# Editing an antibody Fv against MobA

The starting design was an antibody Fv modelled against a Micrococcales protein annotated as molybdopterin-guanine dinucleotide biosynthesis protein MobA. All structures and binding effects described here were computed, and none was measured.

Target sequence: MTDHQPVDGTDHPLADHEPPAPAGAAAHQPVGDDLHRWVLDLVDTLGVDPDAVDIDVLLDLARDVAHAVGRPAVPVTAFLVGCAVGADGGDRVALERAVARVQGRTAVWPGATT

Starting design: VH: QVQLVQSGAEVKKPGSSVKVSCKASGGTSYRLGISWVRQAPGQGLEWMGWIYSGNGQANYAQKFQGRVIITADESSNTAYMELNSLKSEDTAVYYCAKMIFGIISSRYIVGGGYLYIWGQGTMVTVSS VL: DIVLTQTPLSLPVSLGDQASISCRSSQSVLHKNGKNYLHWYLQKPGQSPKLLIYKASKRASGVPDRFSGSGSGTDFTLKISRVEAEDLGVYFCSQGVKPTSITFGAGTKLELK

Folding the sequences together gives this model.
Amino acid sequence: MTDHQPVDGTDHPLADHEPPAPAGAAAHQPVGDDLHRWVLDLVDTLGVDPDAVDIDVLLDLARDVAHAVGRPAVPVTAFLVGCAVGADGGDRVALERAVARVQGRTAVWPGATT
Amino acid sequence: QVQLVQSGAEVKKPGSSVKVSCKASGGTSYRLGISWVRQAPGQGLEWMGWIYSGNGQANYAQKFQGRVIITADESSNTAYMELNSLKSEDTAVYYCAKMIFGIISSRYIVGGGYLYIWGQGTMVTVSS
Amino acid sequence: DIVLTQTPLSLPVSLGDQASISCRSSQSVLHKNGKNYLHWYLQKPGQSPKLLIYKASKRASGVPDRFSGSGSGTDFTLKISRVEAEDLGVYFCSQGVKPTSITFGAGTKLELK
């Protein structure tokens, strides 16, 4: 059974976000709800194409950057990704390209484990 | 750049099943969204369904409900489409395509979608 | 399901001609976010389809500027200002206003006279 309701589809689907996981997670926090409401407000306020935003992908990238480079690199990288996306048409394809390029650099950064 | 490489052509008998793989490479390995589309010889494109690996959601076109199973393995960056109870009318080229859609988090779609990069296609021939 | 009707189904041209292909949807493909989720794909003979235009008017990477898309809501047009040999093939419109339900038009074959 899939976990949904906030998905714009009426039902359906079939994993891996930071769950709110099951009912217990919902009881502990609306932090995820607060985060996406904040992001939607900023998307509107800043005039950003909502298709250019993906919280889960950006958080996945942040984890890789933190592990490969260090936590202070995370906000700096996010800013640079935003600049690259804006220069590349400001949509989802631009986001995908920028993220893939940074992900590739984290994989080969000196000091990355492998 | 992103590439999708599909498994090779298959020849199947009526009543059997086929499972086609679609491996993504050359791009981000985060959160894979894959649609499956087929094209019978001389015919148009027919959307079968999709999966998003971020939440494991699979959706199927009504026409294929009950016969198709779409799955994804995020660790290998591979999606699969299994079509059961094959009939001669299922003879077609089966494409996977990376789906781009407006999703702000794994549970929250804020935009529509389109098929950005397509695999090379897998010919499935069903003959008695 | 949203039905897409393409016209014409066959479009004979000479190289250098302008070409225009229409796609009409049975329901609006304008999303509540203000974007039209109507897309155009080209399938050249023996090849997979490739994205040409997304969200009505945006050209995909590497697509020449002789291709342009326009329209809103239910009526959409793809134009080619000067047809080249590499443009021949079948053009499909597609909608994905909800990514859980994608449909395609029947296709328009662009071919030499």

Numbering runs sequentially along each chain, without an antibody numbering scheme. Binder residues carry VH or VL, and unprefixed residues belong to the target.

At the start, CDR-H1 lay against the target's helices, with VH Y30 among V57, L61 and V99 and VH R31 paired with D60. CDR-H3 reached from R92 and E96 to a largely hydrophobic patch around V39, L40 and I55. VL K35 and VL K55 faced an acidic loop carrying D49 and D51. Each variant was built on the current lead, the best design up to that point, and compared with it.

## VH I104V and VH Y116D

In CDR-H3, VH I104 packed against V39, L40, V53 and I55 and made a backbone hydrogen bond with I55, while VH Y116 rested on V93. Replacing both was expected to reduce affinity. No reliable pose emerged, leaving it unclear whether the smaller valine or the added negative charge was responsible.

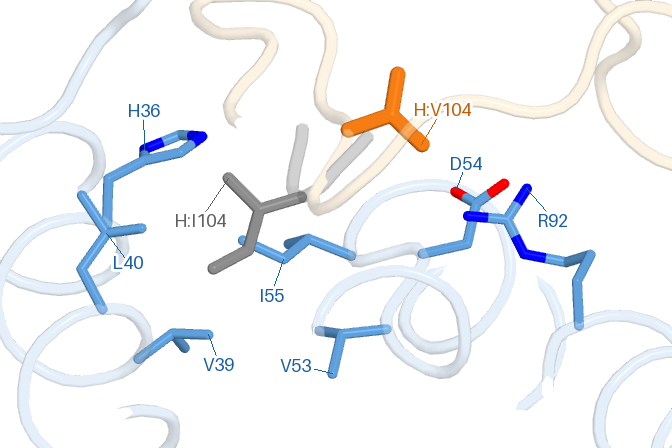
VH I104V near V39, L40 and I55, with the old side chain gray, the new one orange and target residues blue. Dashes in these pictures mark polar contacts in a single prediction; the text follows the consensus of the predictions, so the two can differ.

## VH Y52I and VH R107K

VH Y52 in CDR-H2 only grazed D54, and VH R107 in CDR-H3 brushed H17. Predicted affinity stayed about the same, and the edits were dropped. Both new side chains skimmed the target's N-terminal stretch near V7. The pose shifted, and VH R31 traded its salt bridge with D60 for one with D54, possibly an even exchange.

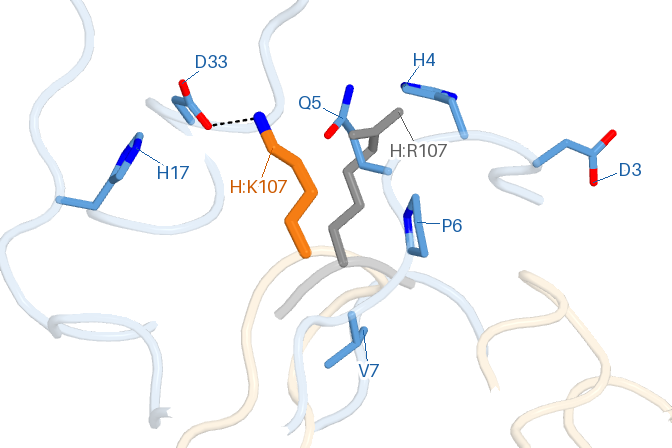
VH R107K near Q5, V7 and H17.

## VH Q57Y and VH I104F

VH Q57 in CDR-H2 lightly touched H12 and L14, while VH I104 occupied the hydrophobic patch. This pair was expected to leave affinity essentially unchanged, so the starting design remained the current lead. VH Y57 found no lasting partner. VH F104 preserved the isoleucine's contacts and added H36, suggesting that the patch had room for a ring.

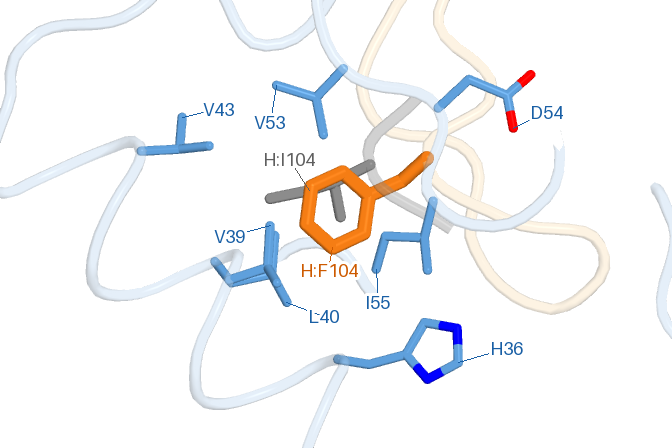
VH I104F with H36, V39, L40 and I55.

## VH Y52R

This edit put a positive charge where the tyrosine had made only glancing contact with D54. It was expected to enhance affinity, and the variant became the current lead. VH R52 formed salt bridges with D54 and D56. Arginine's long reach and broad charged tip suit neighbouring carboxylates, and this attraction apparently outweighed repulsion from nearby R92.

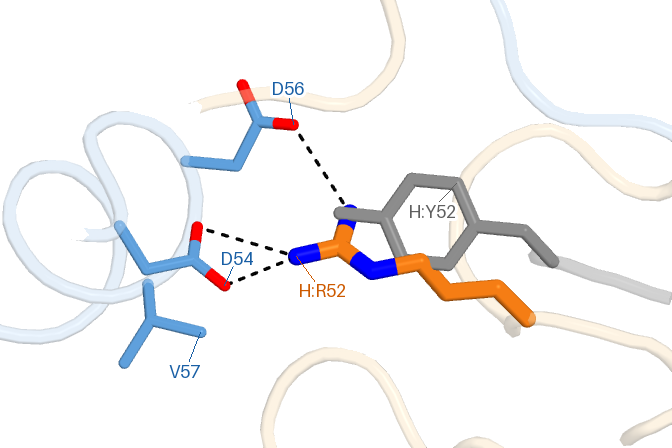
VH Y52R beside D54, D56 and V57.

## VH Y30K

VH Y30 packed against V57, D60, L61, D64, V99 and Q103 and hydrogen-bonded to D64. Lysine here was expected to reduce affinity. It made no steady contact, and as the pose moved, VH T28 left A100 and VH S29 lost a hydrogen bond to Q103. Despite the acids nearby, this site probably needed tyrosine's flat ring and hydroxyl more than a positive charge.

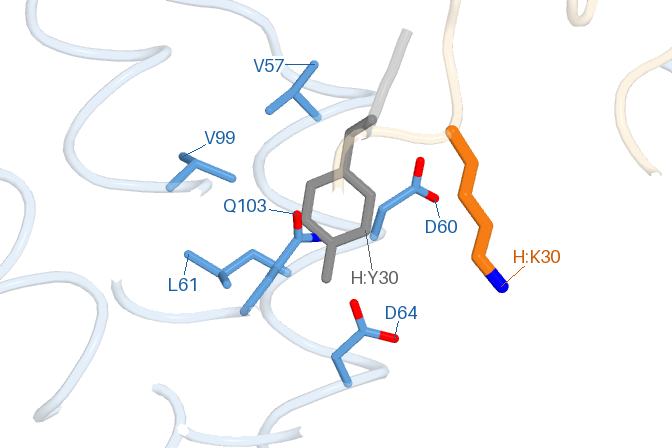
VH Y30K among V57, D60, L61, D64 and V99.

## VH V110T and VL Y37F

VH V110 in CDR-H3 sat at the edge of P50, and VL Y37 in CDR-L1 now only brushed D51. Together the edits were expected to enhance affinity, and both were carried forward. VH T110 grazed L40, while VL F37 had no regular partner. The benefit may have come from the shift in pose: VH T28 left A100 to pack on V99 and make a backbone hydrogen bond to E96, and VH K98 packed against E96. Neither edit was tested alone.

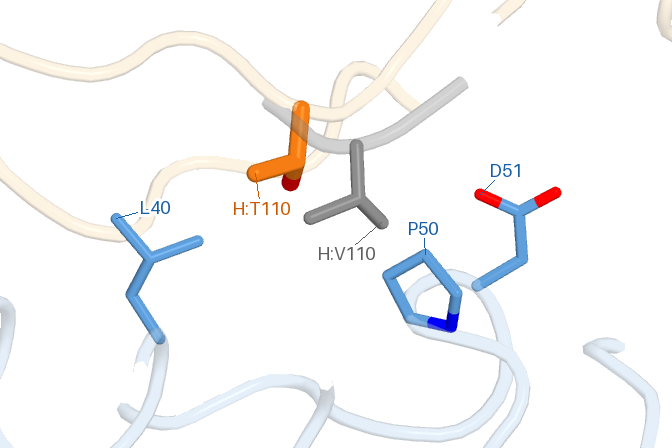
VH V110T near L40, P50 and D51.

## VH Y30W and VH I103G

VH Y30 still lay between the helices, whereas VH I103 in CDR-H3 had no consistent target contact. The variant was expected to reduce affinity sharply and could not be placed with confidence. Tryptophan is bulkier than tyrosine and lacks its hydroxyl, but glycine could also have loosened CDR-H3, so the cause remained open.

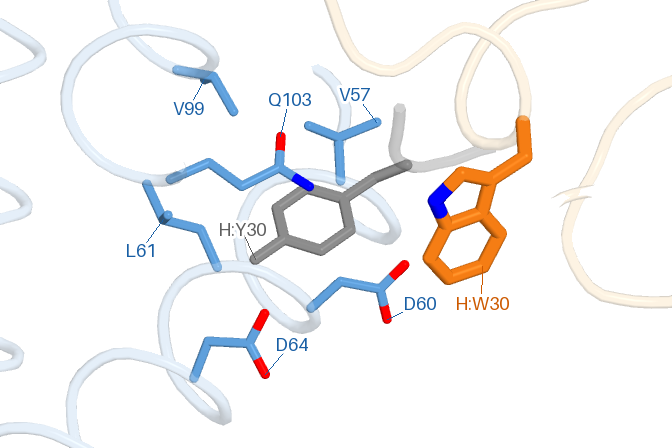
VH Y30W near V57, L61, D64 and V99, overlaid on the earlier design's pose.

## VH I104V

In the current lead, VH I104 packed against V39 and L40. Shortening it by one carbon was expected to reduce affinity greatly. VH V104 settled on I55 instead, with a backbone hydrogen bond. The pose shifted, costing VH T28 its contacts with E96 and V99 and VH K98 its packing on E96. The penalty plausibly came from leaving V39 and L40 uncovered, together with these more distant losses.

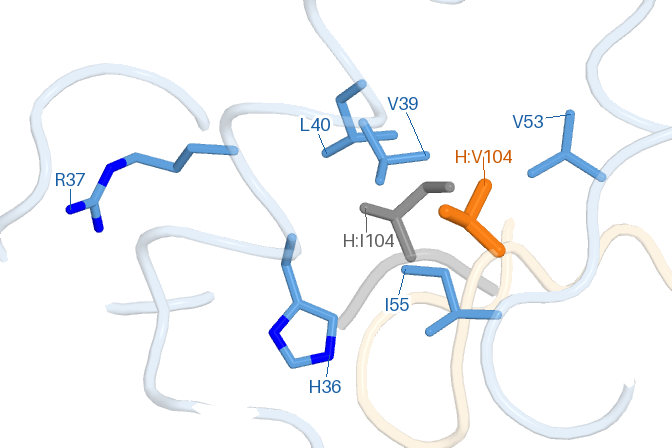
VH I104V with V39, L40 and I55.

## VH I109N and VH Y116T

VH I109 in CDR-H3 skimmed H4 and Q5. VH Y116 by now hydrogen-bonded to R92 and E96 and packed against R92 and V93. A large reduction in affinity was expected for this pair, which yielded no dependable pose. Threonine lacks the reach and ring surface of tyrosine, making VH Y116T the likelier cause, although VH I109N may have contributed.

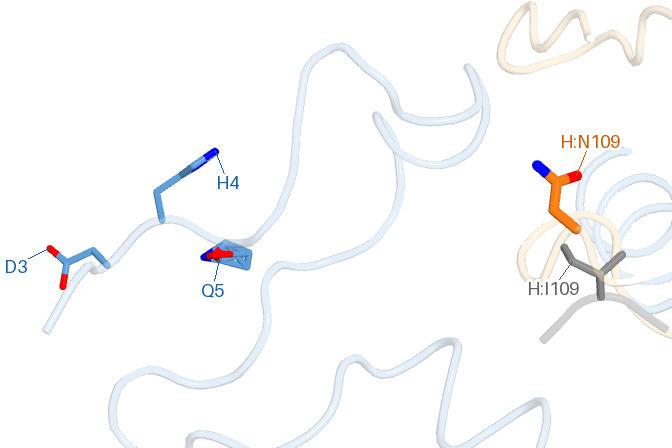
VH I109N near D3, H4 and Q5.

## VH Y30E and VH Y114R

VH Y30 held its site beside D60 and D64, and VH Y114 in CDR-H3 packed against and hydrogen-bonded to D51. Exchanging both for charged residues was expected to reduce affinity severely. The model gave no trustworthy placement. Glutamate would bring negative charge toward the aspartates while giving up the ring, though its effect could not be separated from the arginine's.

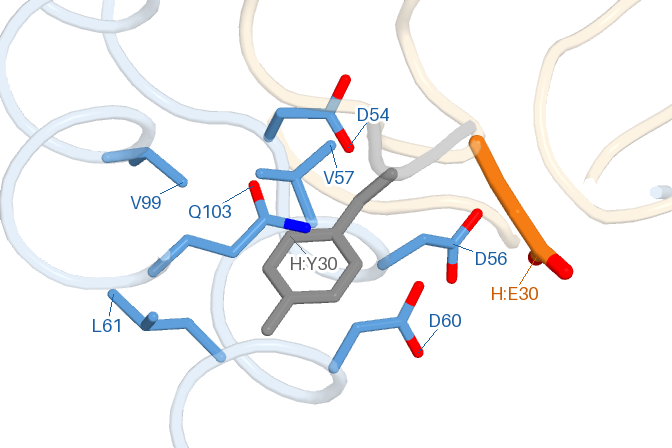
VH Y30E near V57, D60 and L61, overlaid on the earlier design's pose.

## VH R52Y and VH Y116D

VH R52 bridged D54 and D56, while VH Y116 engaged R92, V93 and E96. The expected affinity fell steeply, and the pose was unresolved. Restoring tyrosine removed the charge that had helped in CDR-H2, and aspartate would replace a ring with an acid close to E96. Both edits may have cost something.

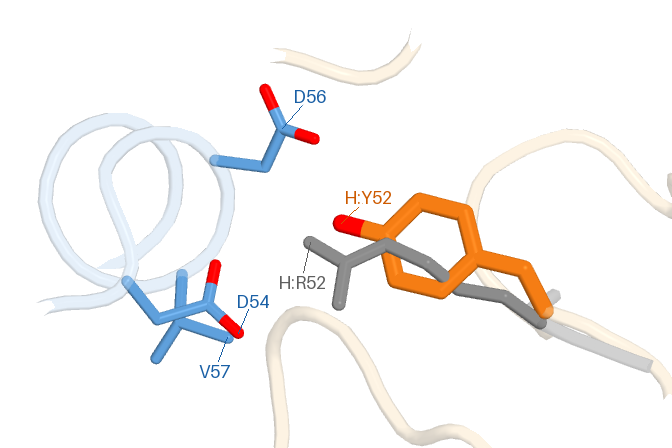
VH R52Y near D54, D56 and V57, overlaid on the earlier design's pose.

## VH I104T and VL V97Y

VH I104 covered V39 and L40, and VL V97 in CDR-L3 had no stable target contact. Little change in affinity was expected, and the current lead stayed. VL Y97 also lacked a partner, and VH T104 only brushed H36, D54, I55 and D56. In the shifted pose, however, VH I103 moved onto V39, L40 and V43. Threonine and valine are similar in size, so this handover to a neighbour may explain why the variant fared better than VH I104V.

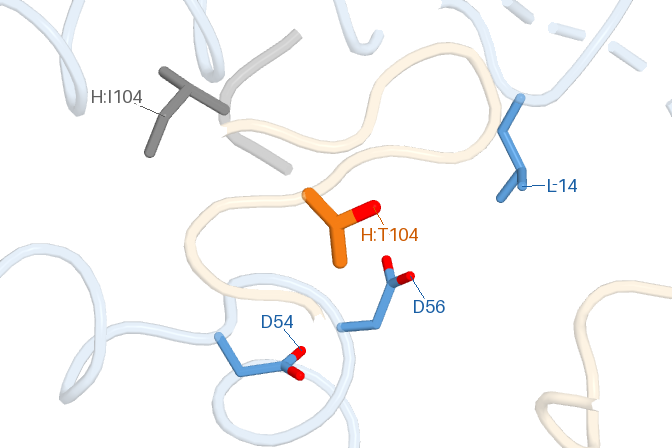
VH I104T near L14, D54 and D56, with the earlier binder overlaid on the new pose.

## VH G26W and VH R52N

VH G26 in CDR-H1 lay just within reach of A100, and VH R52 paired with D54 and D56. These edits were expected to reduce affinity markedly, and no convincing pose was found. Neutral asparagine cannot form salt bridges, but putting tryptophan in place of glycine could also have distorted CDR-H1.

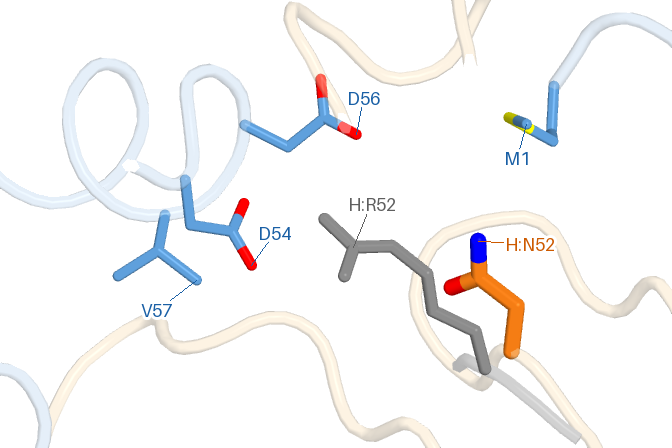
VH R52N near D54, D56 and V57, overlaid on the earlier design's pose.

## VH G27A

VH G27 in CDR-H1 made faint contact with E96 and A100. Adding a methyl group was expected to reduce affinity. VH A27 had no persistent contact, and the binder moved, gaining salt bridges to D33 and D49 but losing the VH T28 hydrogen bond and VH K98 packing at E96. Glycine may have allowed a backbone shape that kept CDR-H1 close to that helix.

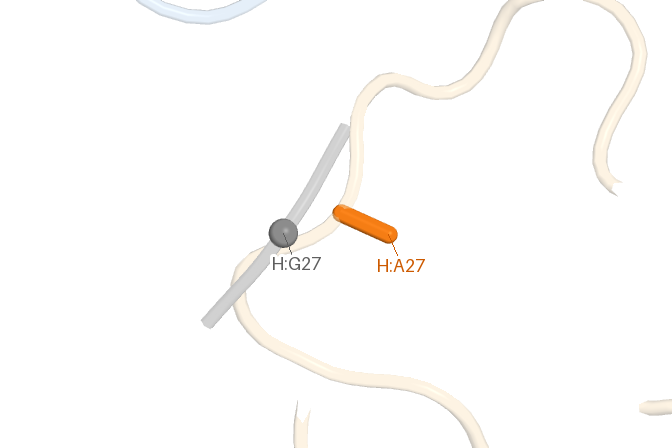
VH G27A, with the earlier binder overlaid on the new pose and no target residue close enough to draw.

## VL K55Y

VL K55 in CDR-L2 formed salt bridges with D49 and D51. With tyrosine in its place, affinity was expected to drop. VL Y55 packed against D51 and hydrogen-bonded to it, but a neutral ring was probably a poorer match for this acidic loop. The pose also shifted, taking VH T28 away from E96 and V99.

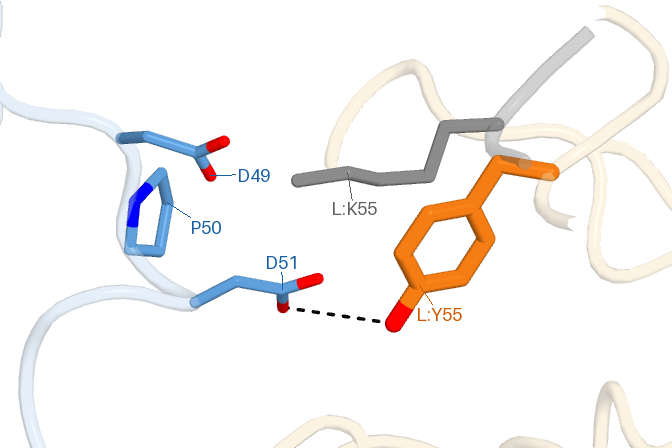
VL K55Y beside D49, P50 and D51.

## VH I100V and VH R107P

Within CDR-H3, VH I100 packed against D51 and R92, and VH R107 grazed Q5 and H17. The pair was expected to enhance affinity and became the current lead. VH V100 kept the same partners, VH P107 made no steady contact, and VH S105 left H36 as the pose adjusted. These contacts did not explain the gain. Proline may have stiffened the loop, but its effect was not isolated.

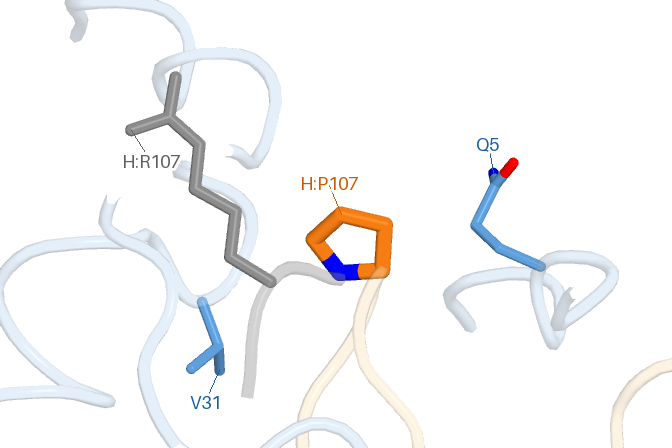
VH R107P near Q5 and V31, with the earlier binder overlaid on the new pose.

## VH Y108M and VL P99L

VH Y108 in CDR-H3 packed against H36, while VL P99 in CDR-L3 had no lasting target partner. This variant was expected to reduce affinity substantially and was set aside. VH M108 still met H36, and VL L99 remained unengaged. A shift in pose brought VH E74 near the like charge of D60. That repulsion, the missing ring or an altered CDR-L3 shape could each have mattered.

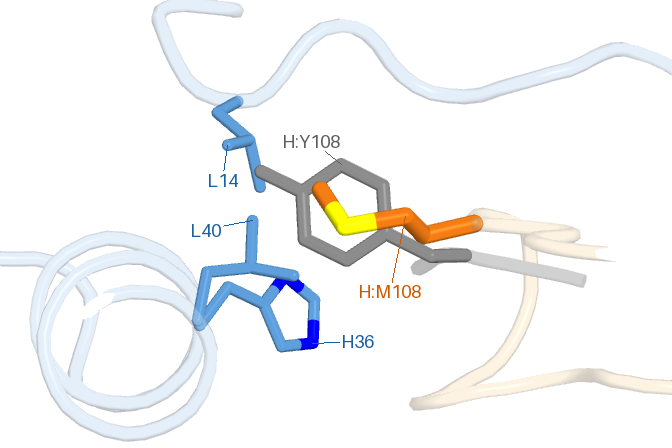
VH Y108M near L14, H36 and L40, with the earlier binder overlaid on the new pose.

## The final design

The best design overall carried VH Y52R, VH I100V, VH R107P, VH V110T and VL Y37F. It was expected to have much higher affinity than the start, although its modelled interface was only moderately confident.

Final design: VH: QVQLVQSGAEVKKPGSSVKVSCKASGGTSYRLGISWVRQAPGQGLEWMGWIRSGNGQANYAQKFQGRVIITADESSNTAYMELNSLKSEDTAVYYCAKMVFGIISSPYITGGGYLYIWGQGTMVTVSS VL: DIVLTQTPLSLPVSLGDQASISCRSSQSVLHKNGKNFLHWYLQKPGQSPKLLIYKASKRASGVPDRFSGSGSGTDFTLKISRVEAEDLGVYFCSQGVKPTSITFGAGTKLELK

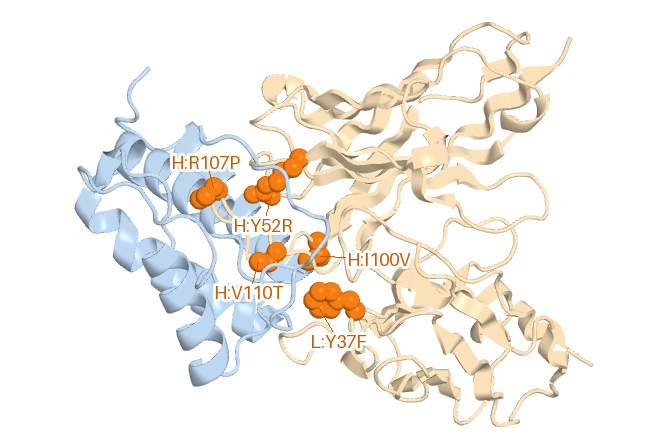
The whole final complex, with the target pale blue, the binder pale orange and side chains that differ from the start as orange spheres.

## What this target wants from a binder

The predictions favored positive side chains facing particular acids: arginine at VH 52 for D54 and D56, and lysine at VL 55 for D51 and its loop. Single edits supported both. VH R31 with D60 and VH K98 with E96 fitted the pattern but were never edited.

Between V57, L61, D64 and V99, the predictions favored tyrosine at VH 30, offering both a ring and a hydroxyl. They also favored glycine at VH 27, which may help VH T28 stay against E96 and V99. Keeping VH Y108 on H36, VH Y114 on D51 and VH Y116 on R92, V93 and E96 looked prudent, though that evidence came only from paired edits.

The patch around L40 seemed to want hydrophobic cover from CDR-H3, supplied by isoleucine or phenylalanine at VH 104 or, as in the final design, by VH I103. The predictions argued against valine at VH 104, replacing the interface tyrosines with small or charged residues, and removing positive charge opposite the aspartates. Even apparently minor edits called for a look at the whole pose, since several variants with lower expected affinity lost contacts at E96, away from the edited residue.